# Designing a minibinder against PTS sugar transporter subunit IIA

The target is PTS sugar transporter subunit IIA from Verrucomicrobiota.

Target sequence: MVESNRSLQLHLLLSRSTIVLSLQARTRDEVLRELAARVPGLEGRPERLEELVEALRDREELHSTGIGEGVALPHARQPLPHLSDRPVLVFGRHPGGVAFRAVDGRPVRLFFLMLAPDLTVHLAMLARISRLLRQVALREALMTAATPEAVIELLREAEARLDQGR

Starting binder sequence: EKVFNVELKKEGENEFRVTVKDKDGKVRKFKADSEEAAKLFVELLEDFNEEGDEIWAYFLIGIFEEDYGFKPI

Predicted structure:
Amino acid sequence: MVESNRSLQLHLLLSRSTIVLSLQARTRDEVLRELAARVPGLEGRPERLEELVEALRDREELHSTGIGEGVALPHARQPLPHLSDRPVLVFGRHPGGVAFRAVDGRPVRLFFLMLAPDLTVHLAMLARISRLLRQVALREALMTAATPEAVIELLREAEARLDQGR
Amino acid sequence: EKVFNVELKKEGENEFRVTVKDKDGKVRKFKADSEEAAKLFVELLEDFNEEGDEIWAYFLIGIFEEDYGFKPI
């Protein structure tokens, strides 16, 4: 028996194109732009990319999505269905860390940008990513993953364990 | 042991209040625009309502203070 939230599998939202193992950005705003550029469907649509970047920036100005432990979850204040009619997840890693005004004052090194078409999907994504990232072993493994495929497999294994622990 | 006391109360046809009291006695109240949103918030917070999960629970509370059909009271 599966509820709609339990059918969401975050590892299926990732591909080589939505994984950045070595972010080049040096500032918060540069990180948001580098991640947003990986959202599918924005190629050749610079006005849509700018709209997404501004939404992400506006959200970060209110209260940083850097939760501490080197993790941030960039997202908009509300769903943006005209930018994507499907859930989007972009993983970014910055080995040196970026100042992101995280709650613990530490640099952020692991970024998960989330874009959802509606509130229900957004809450499901937030719930699932939070349940996964509270696991120290997963965060540590993501810091050392050598390939996009390794990142995807780490998330697949973690999601399998999460679903079995129920 | 639970870290938070979480309570959902319907106060009108489209008015839902969630009350969260932490171990220090600090009370946070939220007004939600829909029953679905209120129930999802409570369910998510309860998933992290154990010692050792406080950082993530407080992160989620902070997210809901800034996002999505919730308004602190």
């Amino acid at each position: 028996m599966v509820e709609s939230n339990r059918s969401l599998q975050l590892h299926l939202l990732l591909s080589r194109s939505t994984i950045v193992l070595s972010l080049q950005a040096r500032t918060r705003d540069e990180v948001l732009r580098e991640l947003a550029a990986r959202v599918p469907g924005l190629e050749g649509r610079p006005e849509r990319l700018e709209e997404l970047v501004e939404a992400l920036r506006d959200r970060e100005e209110l209260h940083s999505t850097g939760i501490g432990e080197g993790v941030a979850l960039p997202h908009a204040r509300q769903p943006l269905p005209h930018l994507s009619d499907r859930p989007v997840l972009v993983f970014g890693r910055h080995p040196g860390g970026v100042a992101f005004r995280a709650v613990d004052g530490r640099p952020v090194r692991l970024f998960f940008l989330m874009l959802a078409p509606d509130l229900t999907v957004h809450l499901a994504m937030l719930a699932r990513i939070s349940r996964l990232l509270r696991q120290v072993a997963l965060r540590e493994a993501l810091m050392t993953a050598a390939t996009p495929e390794a990142v995807i497999e780490l998330l697949r294994e973690a999601e399998a364990r999460l679903d079995q622990g129920r | 042991e639970k870290v938070f006391n979480v309570e959902l109360k319907k106060e009108g046809e489209n008015e839902f209040r969630v009350t969260v009291k932490d171990k220090d006695g600090k009370v946070r109240k939220f007004k939600a625009d829909s029953e679905e949103a209120a129930k999802l918030f409570v369910e998510l917070l309860e998933d992290f309502n154990e010692e050792g999960d406080e950082i993530w629970a407080y992160f989620l509370i902070g997210i809901f203070e800034e996002d999505y059909g919730f308004k602190p009271i």

All structures and binding effects described here are computed, and none has been measured.

## Step 1: D47Y+F59H

Q: The starting binder is our first reference, the design to beat. Its D47 forms a salt bridge with target R131, and its F59 rests against target T65, I67 and L73. Is predicted binding preserved, improved or reduced following D47Y+F59H?

A: Reduced, so the reference stays. The variant cannot be placed on the target with confidence. Losing a charge pair or putting a polar ring on a largely hydrophobic patch could each be responsible.

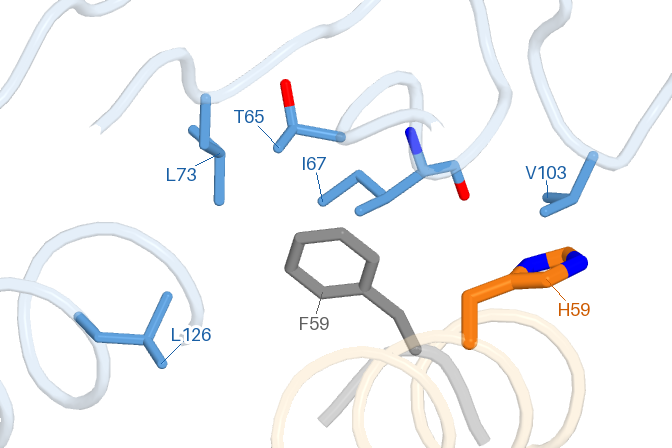
Binder F59H beside target T65, I67 and L73, with the old side chain gray, the new one orange and target residues blue. These views use one predicted model apiece and draw its polar contacts as dashes; the text goes by what most predictions agree on, which may be fewer bonds.

## Step 2: L40Q+L44I

Q: On the binder's first helix, L40 touches target L123 and L44 touches target A127. Is L40Q+L44I expected to harm or help the complex?

A: Neither; the prediction is roughly neutral, and the reference is unchanged. Both contacts survive, and Q40 adds a hydrogen bond to the backbone of target T120. These positions seem to tolerate other side chains of similar size.

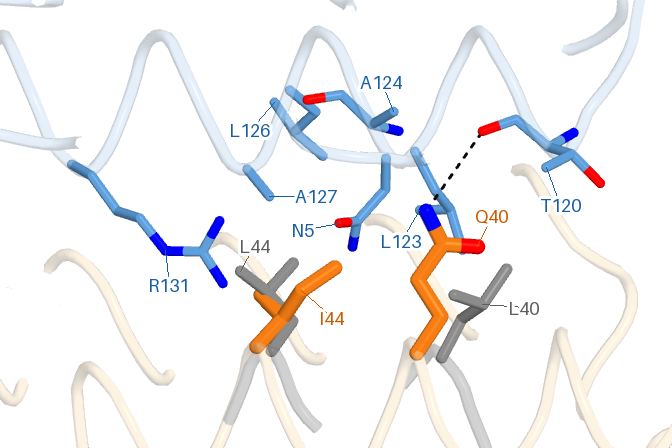
Binder L40Q+L44I near target T120, L123 and A127.

## Step 3: I55S+D67E

Q: On the binder's second helix, I55 grazes target I67, while D67 pairs with target R59 and hydrogen-bonds to target H75. Is the I55S+D67E variant predicted to bind more strongly?

A: Yes, it is predicted to, and it becomes the reference. S55 remains marginal, while E67 keeps the aspartate's interactions and also lies against target H75. Nearby, binder E66 gains a salt bridge to target R77, and binder Y68 reaches target L123. The longer acid may fit this polar site better, though neither substitution is tested alone.

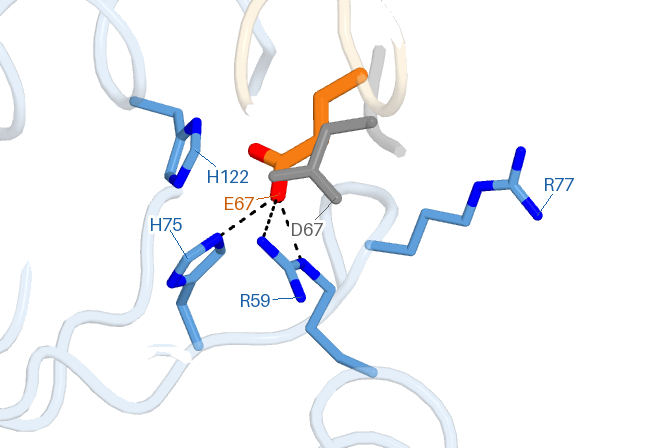
Binder D67E among target R59, H75, R77 and H122.

## Step 4: L40F+L44R

Q: Binder L40 and L44 still sit against target L123 and A127. After L40F+L44R, does predicted binding go down?

A: Yes, sharply, and the pair is dropped. F40 and R44 keep those partners, but R44 brings a positive charge close to target R131, and binder E66 loses its salt bridge to target R77. Repulsion is a likely cause, possibly compounded by the bulk of F40.

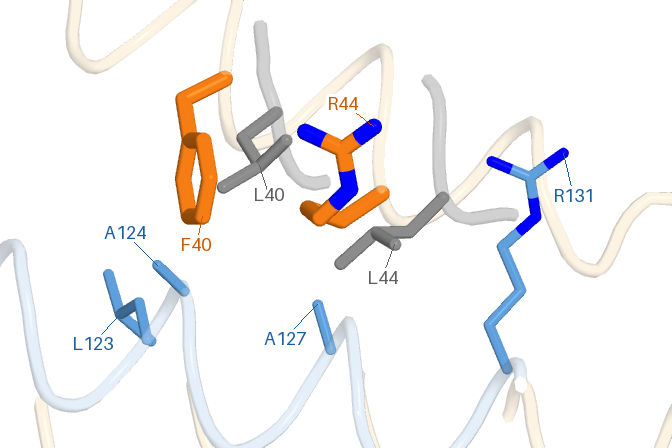
Binder L40F+L44R facing target L123, A127 and R131.

## Step 5: E43N+I63Y

Q: Binder E43, in the first helix, pairs with target R131, and I63, in the second, meets target L126. Does E43N+I63Y preserve, improve or reduce modelled binding?

A: It greatly reduces it, and the reference stands. No reliable bound arrangement emerges, so any explanation is tentative: asparagine cannot supply the negative charge, and tyrosine may be too large for the space beside target L126.

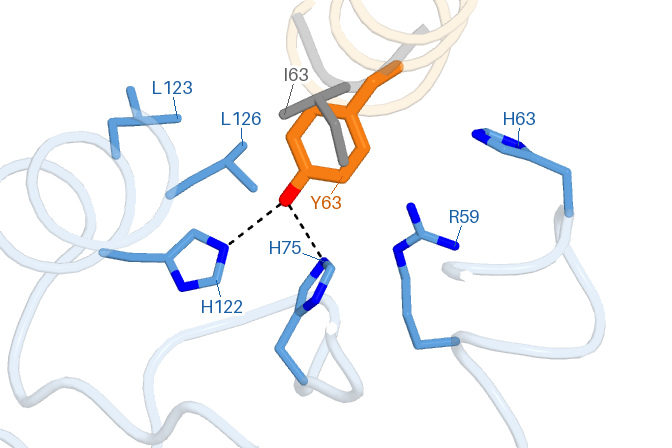
Binder I63Y with target H75, H122 and L126.

## Step 6: F59E+Y68D

Q: Binder F59 covers target T65, I67 and L73. Y68, in the loop after the second helix, nestles against target L119, H122 and L123 and hydrogen-bonds to them. Is F59E+Y68D harmful or helpful to the modelled complex?

A: Harmful, so neither is kept. E59 turns to target H63 and V103, and D68 to target R77 and Q78. Their new polar interactions apparently fail to repay the loss of aromatic packing.

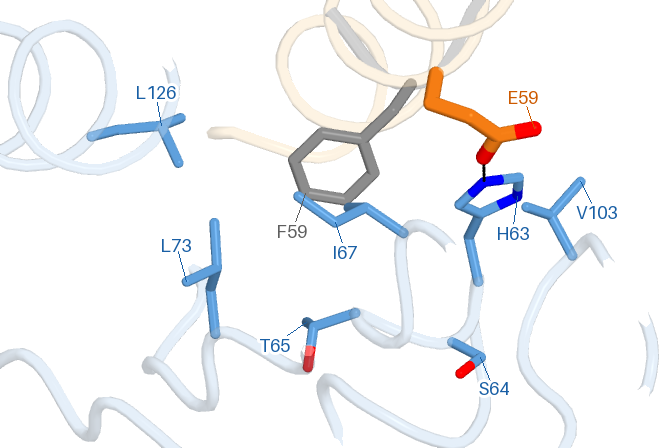
Binder F59E near target H63, T65, I67, L73 and V103.

## Step 7: D47E+E66L

Q: Binder D47 pairs with target R131 and R166, while E66, late in the second helix, pairs with target R77. Is D47E+E66L predicted to strengthen binding?

A: Yes, and this variant becomes the reference. E47 keeps the bridge to target R131. L66 retains a backbone hydrogen bond to target R77 and leans on target R59, L62 and R77. Hydrophobic contact may be worth more here than the lost charge pair, although the longer acid at binder position 47 could also contribute.

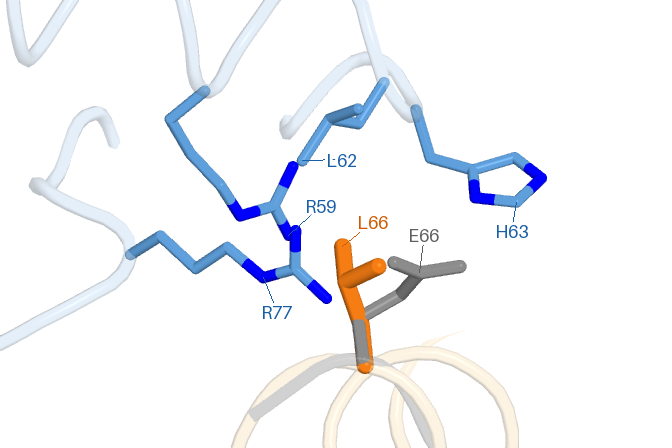
Binder E66L beside target R59, L62, H63 and R77.

## Step 8: L40T+Y68F

Q: Binder L40 touches target L123 and A127. Binder Y68 lies against target L119, H122 and L123, hydrogen-bonding to H122 and the L123 backbone. Does computed binding fall after L40T+Y68F?

A: No, it rises, and both substitutions enter the reference. T40 still touches target L123. F68 gives up the hydrogen bonds but keeps the ring's neighbors and adds target L126. This pocket may prefer a wholly nonpolar ring, though the share due to T40 cannot be separated.

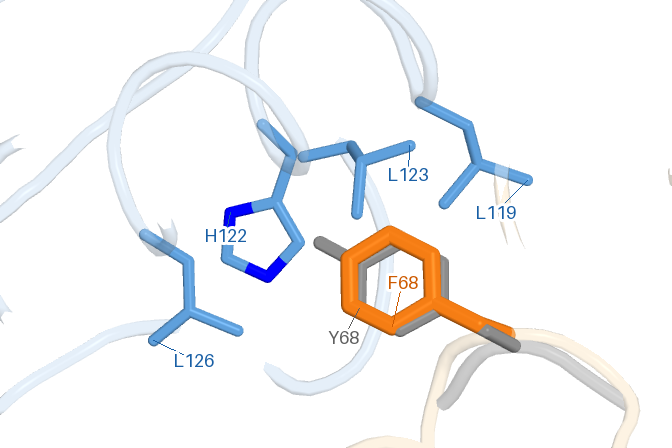
Binder Y68F among target L119, H122, L123 and L126.

## Step 9: D53L+G62K

Q: In the binder's second helix, D53 forms a salt bridge with target R134, and G62 only brushes target H63. Is predicted binding preserved, improved or reduced following D53L+G62K?

A: Preserved, and the reference stays. L53 rests on target R134, and K62 on target H63. Binder E50 also loses its bridge to target R134, but binder E47 gains one, suggesting that neighboring acids can cover for each other.

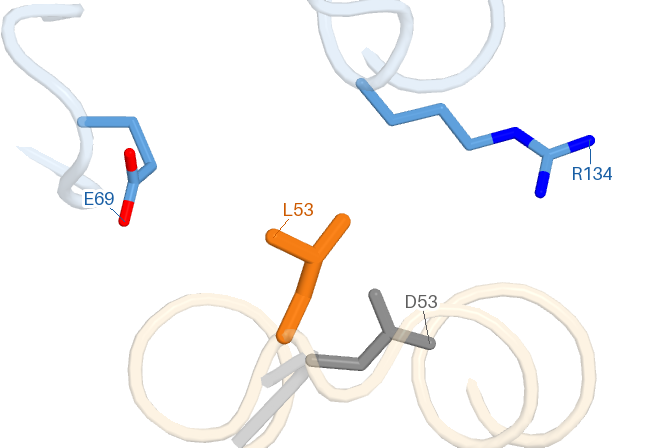
Binder D53L near target E69 and R134.

## Step 10: V18I+A37V

Q: Binder V18, in the second strand, has no lasting contact with the target, and A37, in the first helix, just reaches target L123. Should we expect V18I+A37V to harm or help the complex?

A: Neither; it is computed to be about neutral and is not adopted. I18 and V37 engage the target no more than their predecessors, which probably explains the small effect.

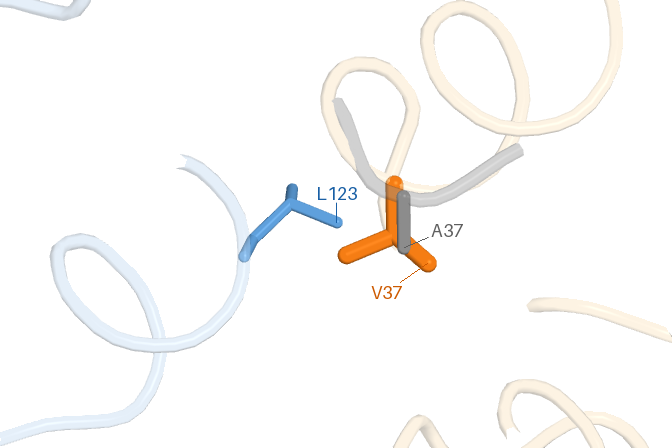
Binder A37V next to target L123.

## Step 11: S55M+F59I

Q: Binder S55 now hydrogen-bonds to the backbone of target I67, and F59 covers target T65, I67 and L73. Is the S55M+F59I variant predicted to bind more strongly?

A: No, the prediction is comparable, and the reference holds. I59 keeps only target I67, while M55 trades the hydrogen bond for contact with target G68, V103 and D104. Either a smaller hydrophobic residue suffices at binder position 59, or methionine makes up the difference.

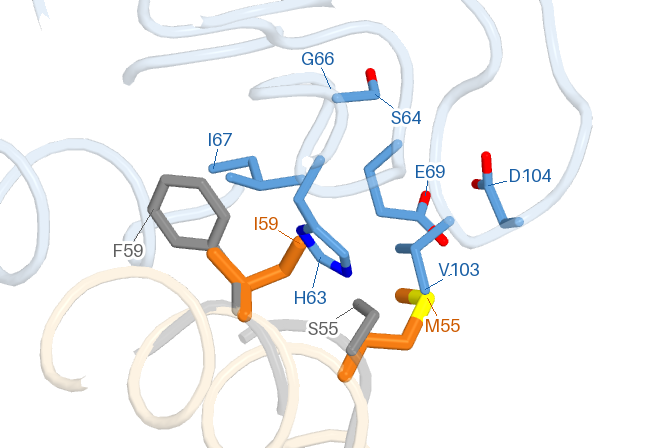
Binder S55M+F59I near target I67, V103 and D104.

## Step 12: F48S+E67L

Q: Binder F48, in the loop between the helices, lies across target S130, R131 and R134. Binder E67 pairs with target R59 and hydrogen-bonds to target H75 and H122. After F48S+E67L, does predicted binding go down?

A: Yes, by a lot, and the variant is set aside. S48 hardly reaches target R134, and L67 touches only target R77. Both the lost aromatic surface and the broken polar network are plausible causes.

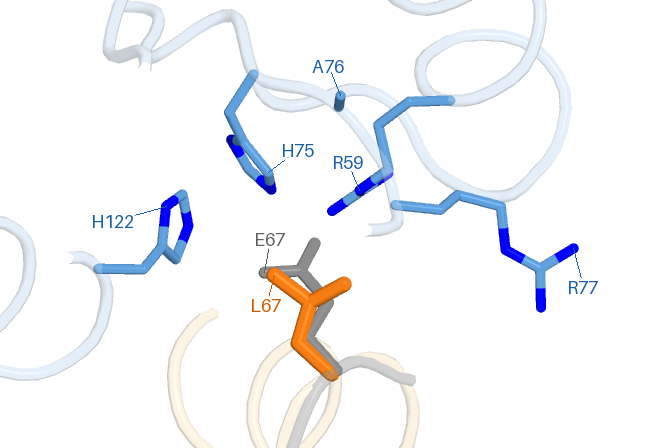
Binder E67L among target R59, H75, R77 and H122.

## Step 13: E36Y+S55R

Q: Binder E36, in the first helix, touches target L123, and S55 hydrogen-bonds to the backbone of target I67. Does E36Y+S55R preserve, improve or reduce computed binding?

A: It preserves it, leaving the reference in place. Y36 contacts target T120 and L123. R55 forms a salt bridge with target E69 and meets target V103 and D104. These peripheral positions seem able to exchange partners with little net effect.

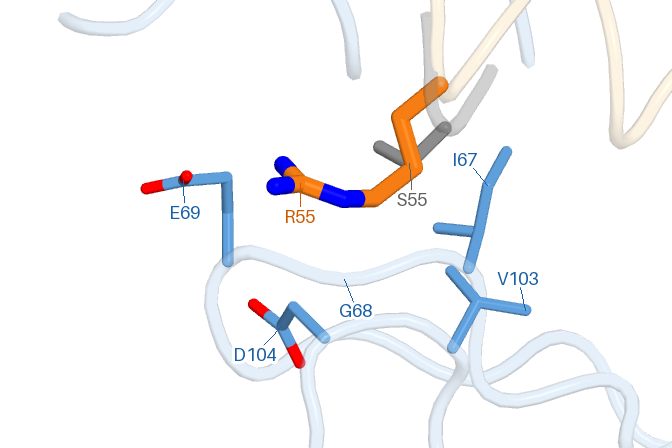
Binder S55R with target I67, E69, V103 and D104.

## Step 14: E43Q+F68Q

Q: Binder E43 pairs with target R131, and F68 fills the pocket of target L119, H122, L123 and L126. Is E43Q+F68Q harmful or helpful to the predicted complex?

A: Very harmful, so it is discarded. Q43 loses the salt bridge and touches target V2, while Q68 leaves the pocket to hydrogen-bond with target Q78. A neutral amide probably substitutes poorly for the charge, the ring or both.

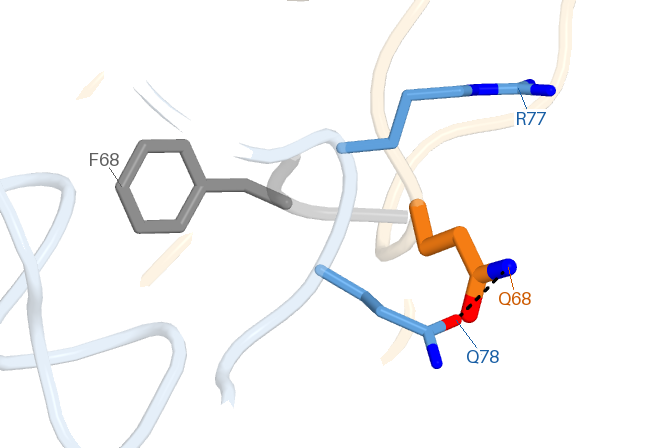
Binder F68Q near target R77 and Q78, with the old binder overlaid on the new pose.

## Step 15: S55G+I63L

Q: Binder S55 hydrogen-bonds to the backbone of target I67, and I63 sits against target L126. Is S55G+I63L predicted to tighten binding?

A: No, predicted binding weakens, and the reference remains. G55 loses steady contact, while L63 still meets target L126. The contacts do not fully explain this, since the M55 and R55 variants lack the same hydrogen bond at no net cost. Glycine may destabilize the helix, or leucine's shape may fit less well.

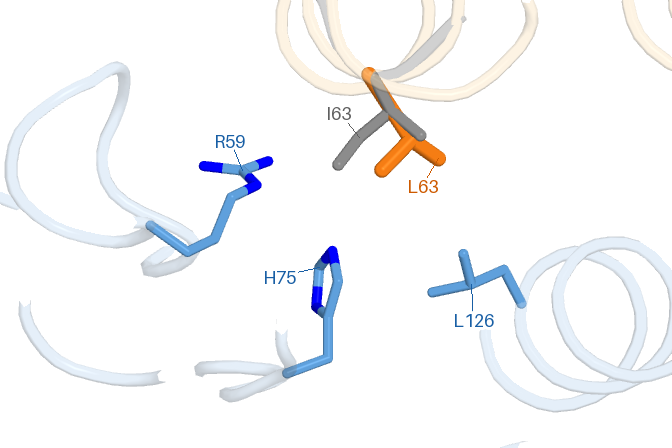
Binder I63L beside target R59, H75 and L126.

## Step 16: F64W+F68V

Q: Binder F64, in the second helix, touches target L123, next to F68 in its pocket. Does modelled binding drop after F64W+F68V?

A: Yes, steeply, and neither is kept. W64 still contacts target L123, but V68 loses target L119, H122 and L126. Binder E36 and T40 also let go of target L123. Valine is probably too small for the pocket, and tryptophan may crowd its neighbors.

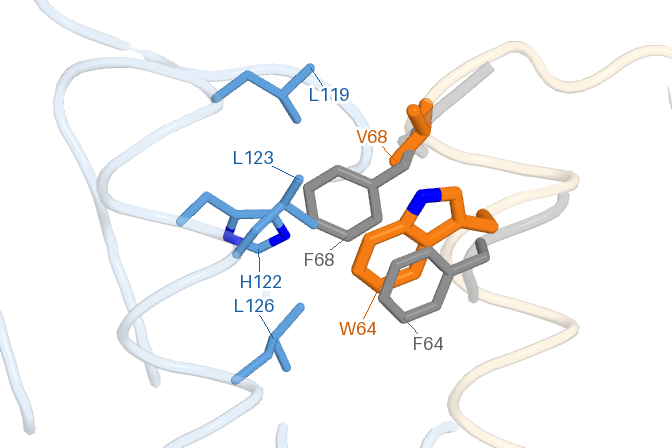
Binder F64W+F68V with target L119, H122, L123 and L126.

## Step 17: T40Y+E67S

Q: Binder T40 touches target L123, and E67 links to target R59, H75 and H122. Is predicted binding preserved, improved or reduced following T40Y+E67S?

A: Strongly reduced, so the reference stays. Y40 spreads over target V2, L123 and A124, but S67 makes none of glutamate's polar links. Together with step 12, this points to a need for that acid, although step 4 also pairs a ring at binder position 40 with a large loss.

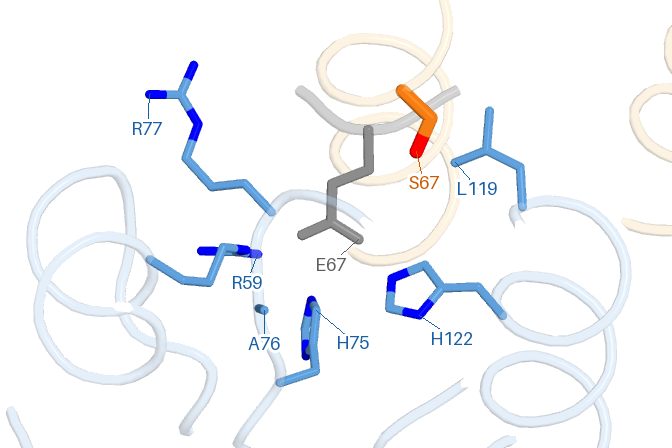
Binder E67S among target R59, H75, R77 and H122.

## Step 18: D53W+F68W

Q: Binder D53 pairs with target R134, and F68 sits among target L119, H122, L123 and L126. Is D53W+F68W expected to harm or help the complex?

A: The predicted harm is large, and the pair is dropped. W53 lies on target R134. W68 keeps target L119 and H122 but shifts toward target R77, Q78 and P79, abandoning L123 and L126. Since step 9 tolerates losing D53, an oversized ring at binder position 68 is the likelier cause.

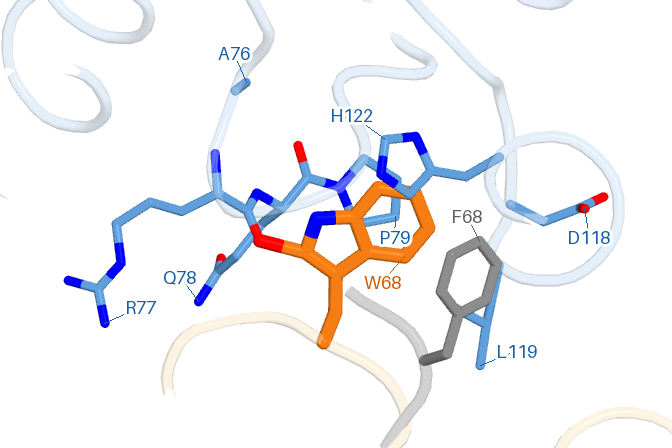
Binder F68W near target R77, Q78, L119 and H122, with the old binder overlaid on the new pose.

## Step 19: D53E+L60H

Q: Binder D53 pairs with target R134, and L60, midway along the second helix, skims target S130. Is the D53E+L60H variant predicted to bind more strongly?

A: No, it looks comparable, and the reference is retained. E53 keeps the salt bridge, and H60 hydrogen-bonds to target S130. That bond may only offset the cost of taking histidine out of water.

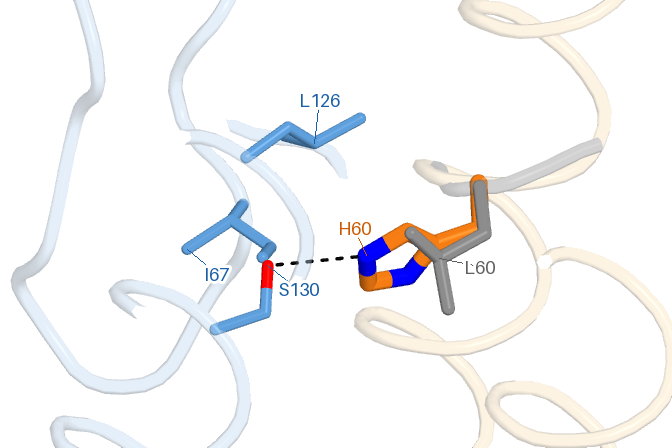
Binder L60H beside target I67, L126 and S130.

## The resulting design

The best design is the reference from step 8, carrying L40T+D47E+I55S+E66L+D67E+Y68F. It is predicted to bind far better than the start, with a confidently modelled interface.

Final binder sequence: EKVFNVELKKEGENEFRVTVKDKDGKVRKFKADSEEAAKTFVELLEEFNEEGDESWAYFLIGIFELEFGFKPI

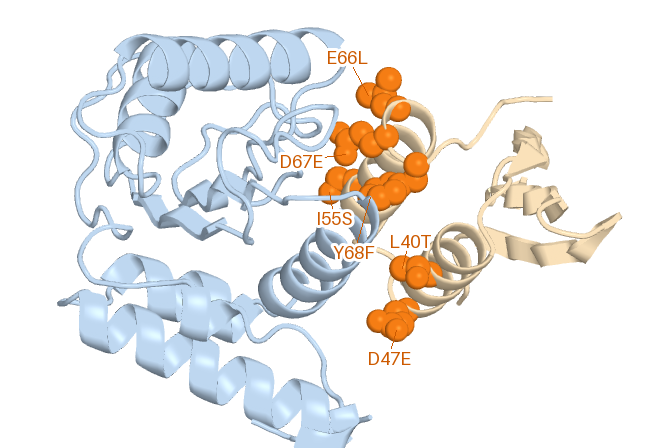
The whole final complex, with the target pale blue, the binder pale orange and side chains that differ from the start as orange spheres.

## What this target wants from a binder

The predictions favor a hydrophobic center flanked by well-placed acids. Because substitutions come in pairs, each position's role is an inference.

At the center, binder I63, F64 and F68 cover target L123 and L126. Phenylalanine is favored at position 68, where the tyrosine design trails and variants with aspartate, glutamine, valine or tryptophan all lose ground. Binder F48, W56 and F59 extend this surface toward target I67 and R134, although W56 is never varied. Position 59 appears to need a hydrophobic side chain, and leucine suits position 66 beside target L62.

Among the acids, the predictions favor glutamate at binder position 67, reaching target R59, H75 and H122, and at positions 43 and 47, facing target R131. Binder positions 36, 53, 55 and 60 are more forgiving, and position 40 does well with a modest side chain such as threonine.

The predictions argue against a positive charge beside target R131, aromatic rings at binder positions 40 and 63, glycine at 55, and polar replacements for F48, F59 or F68. Extra contacts at the rim do not appear to compensate for emptying the hydrophobic pocket or removing binder E67.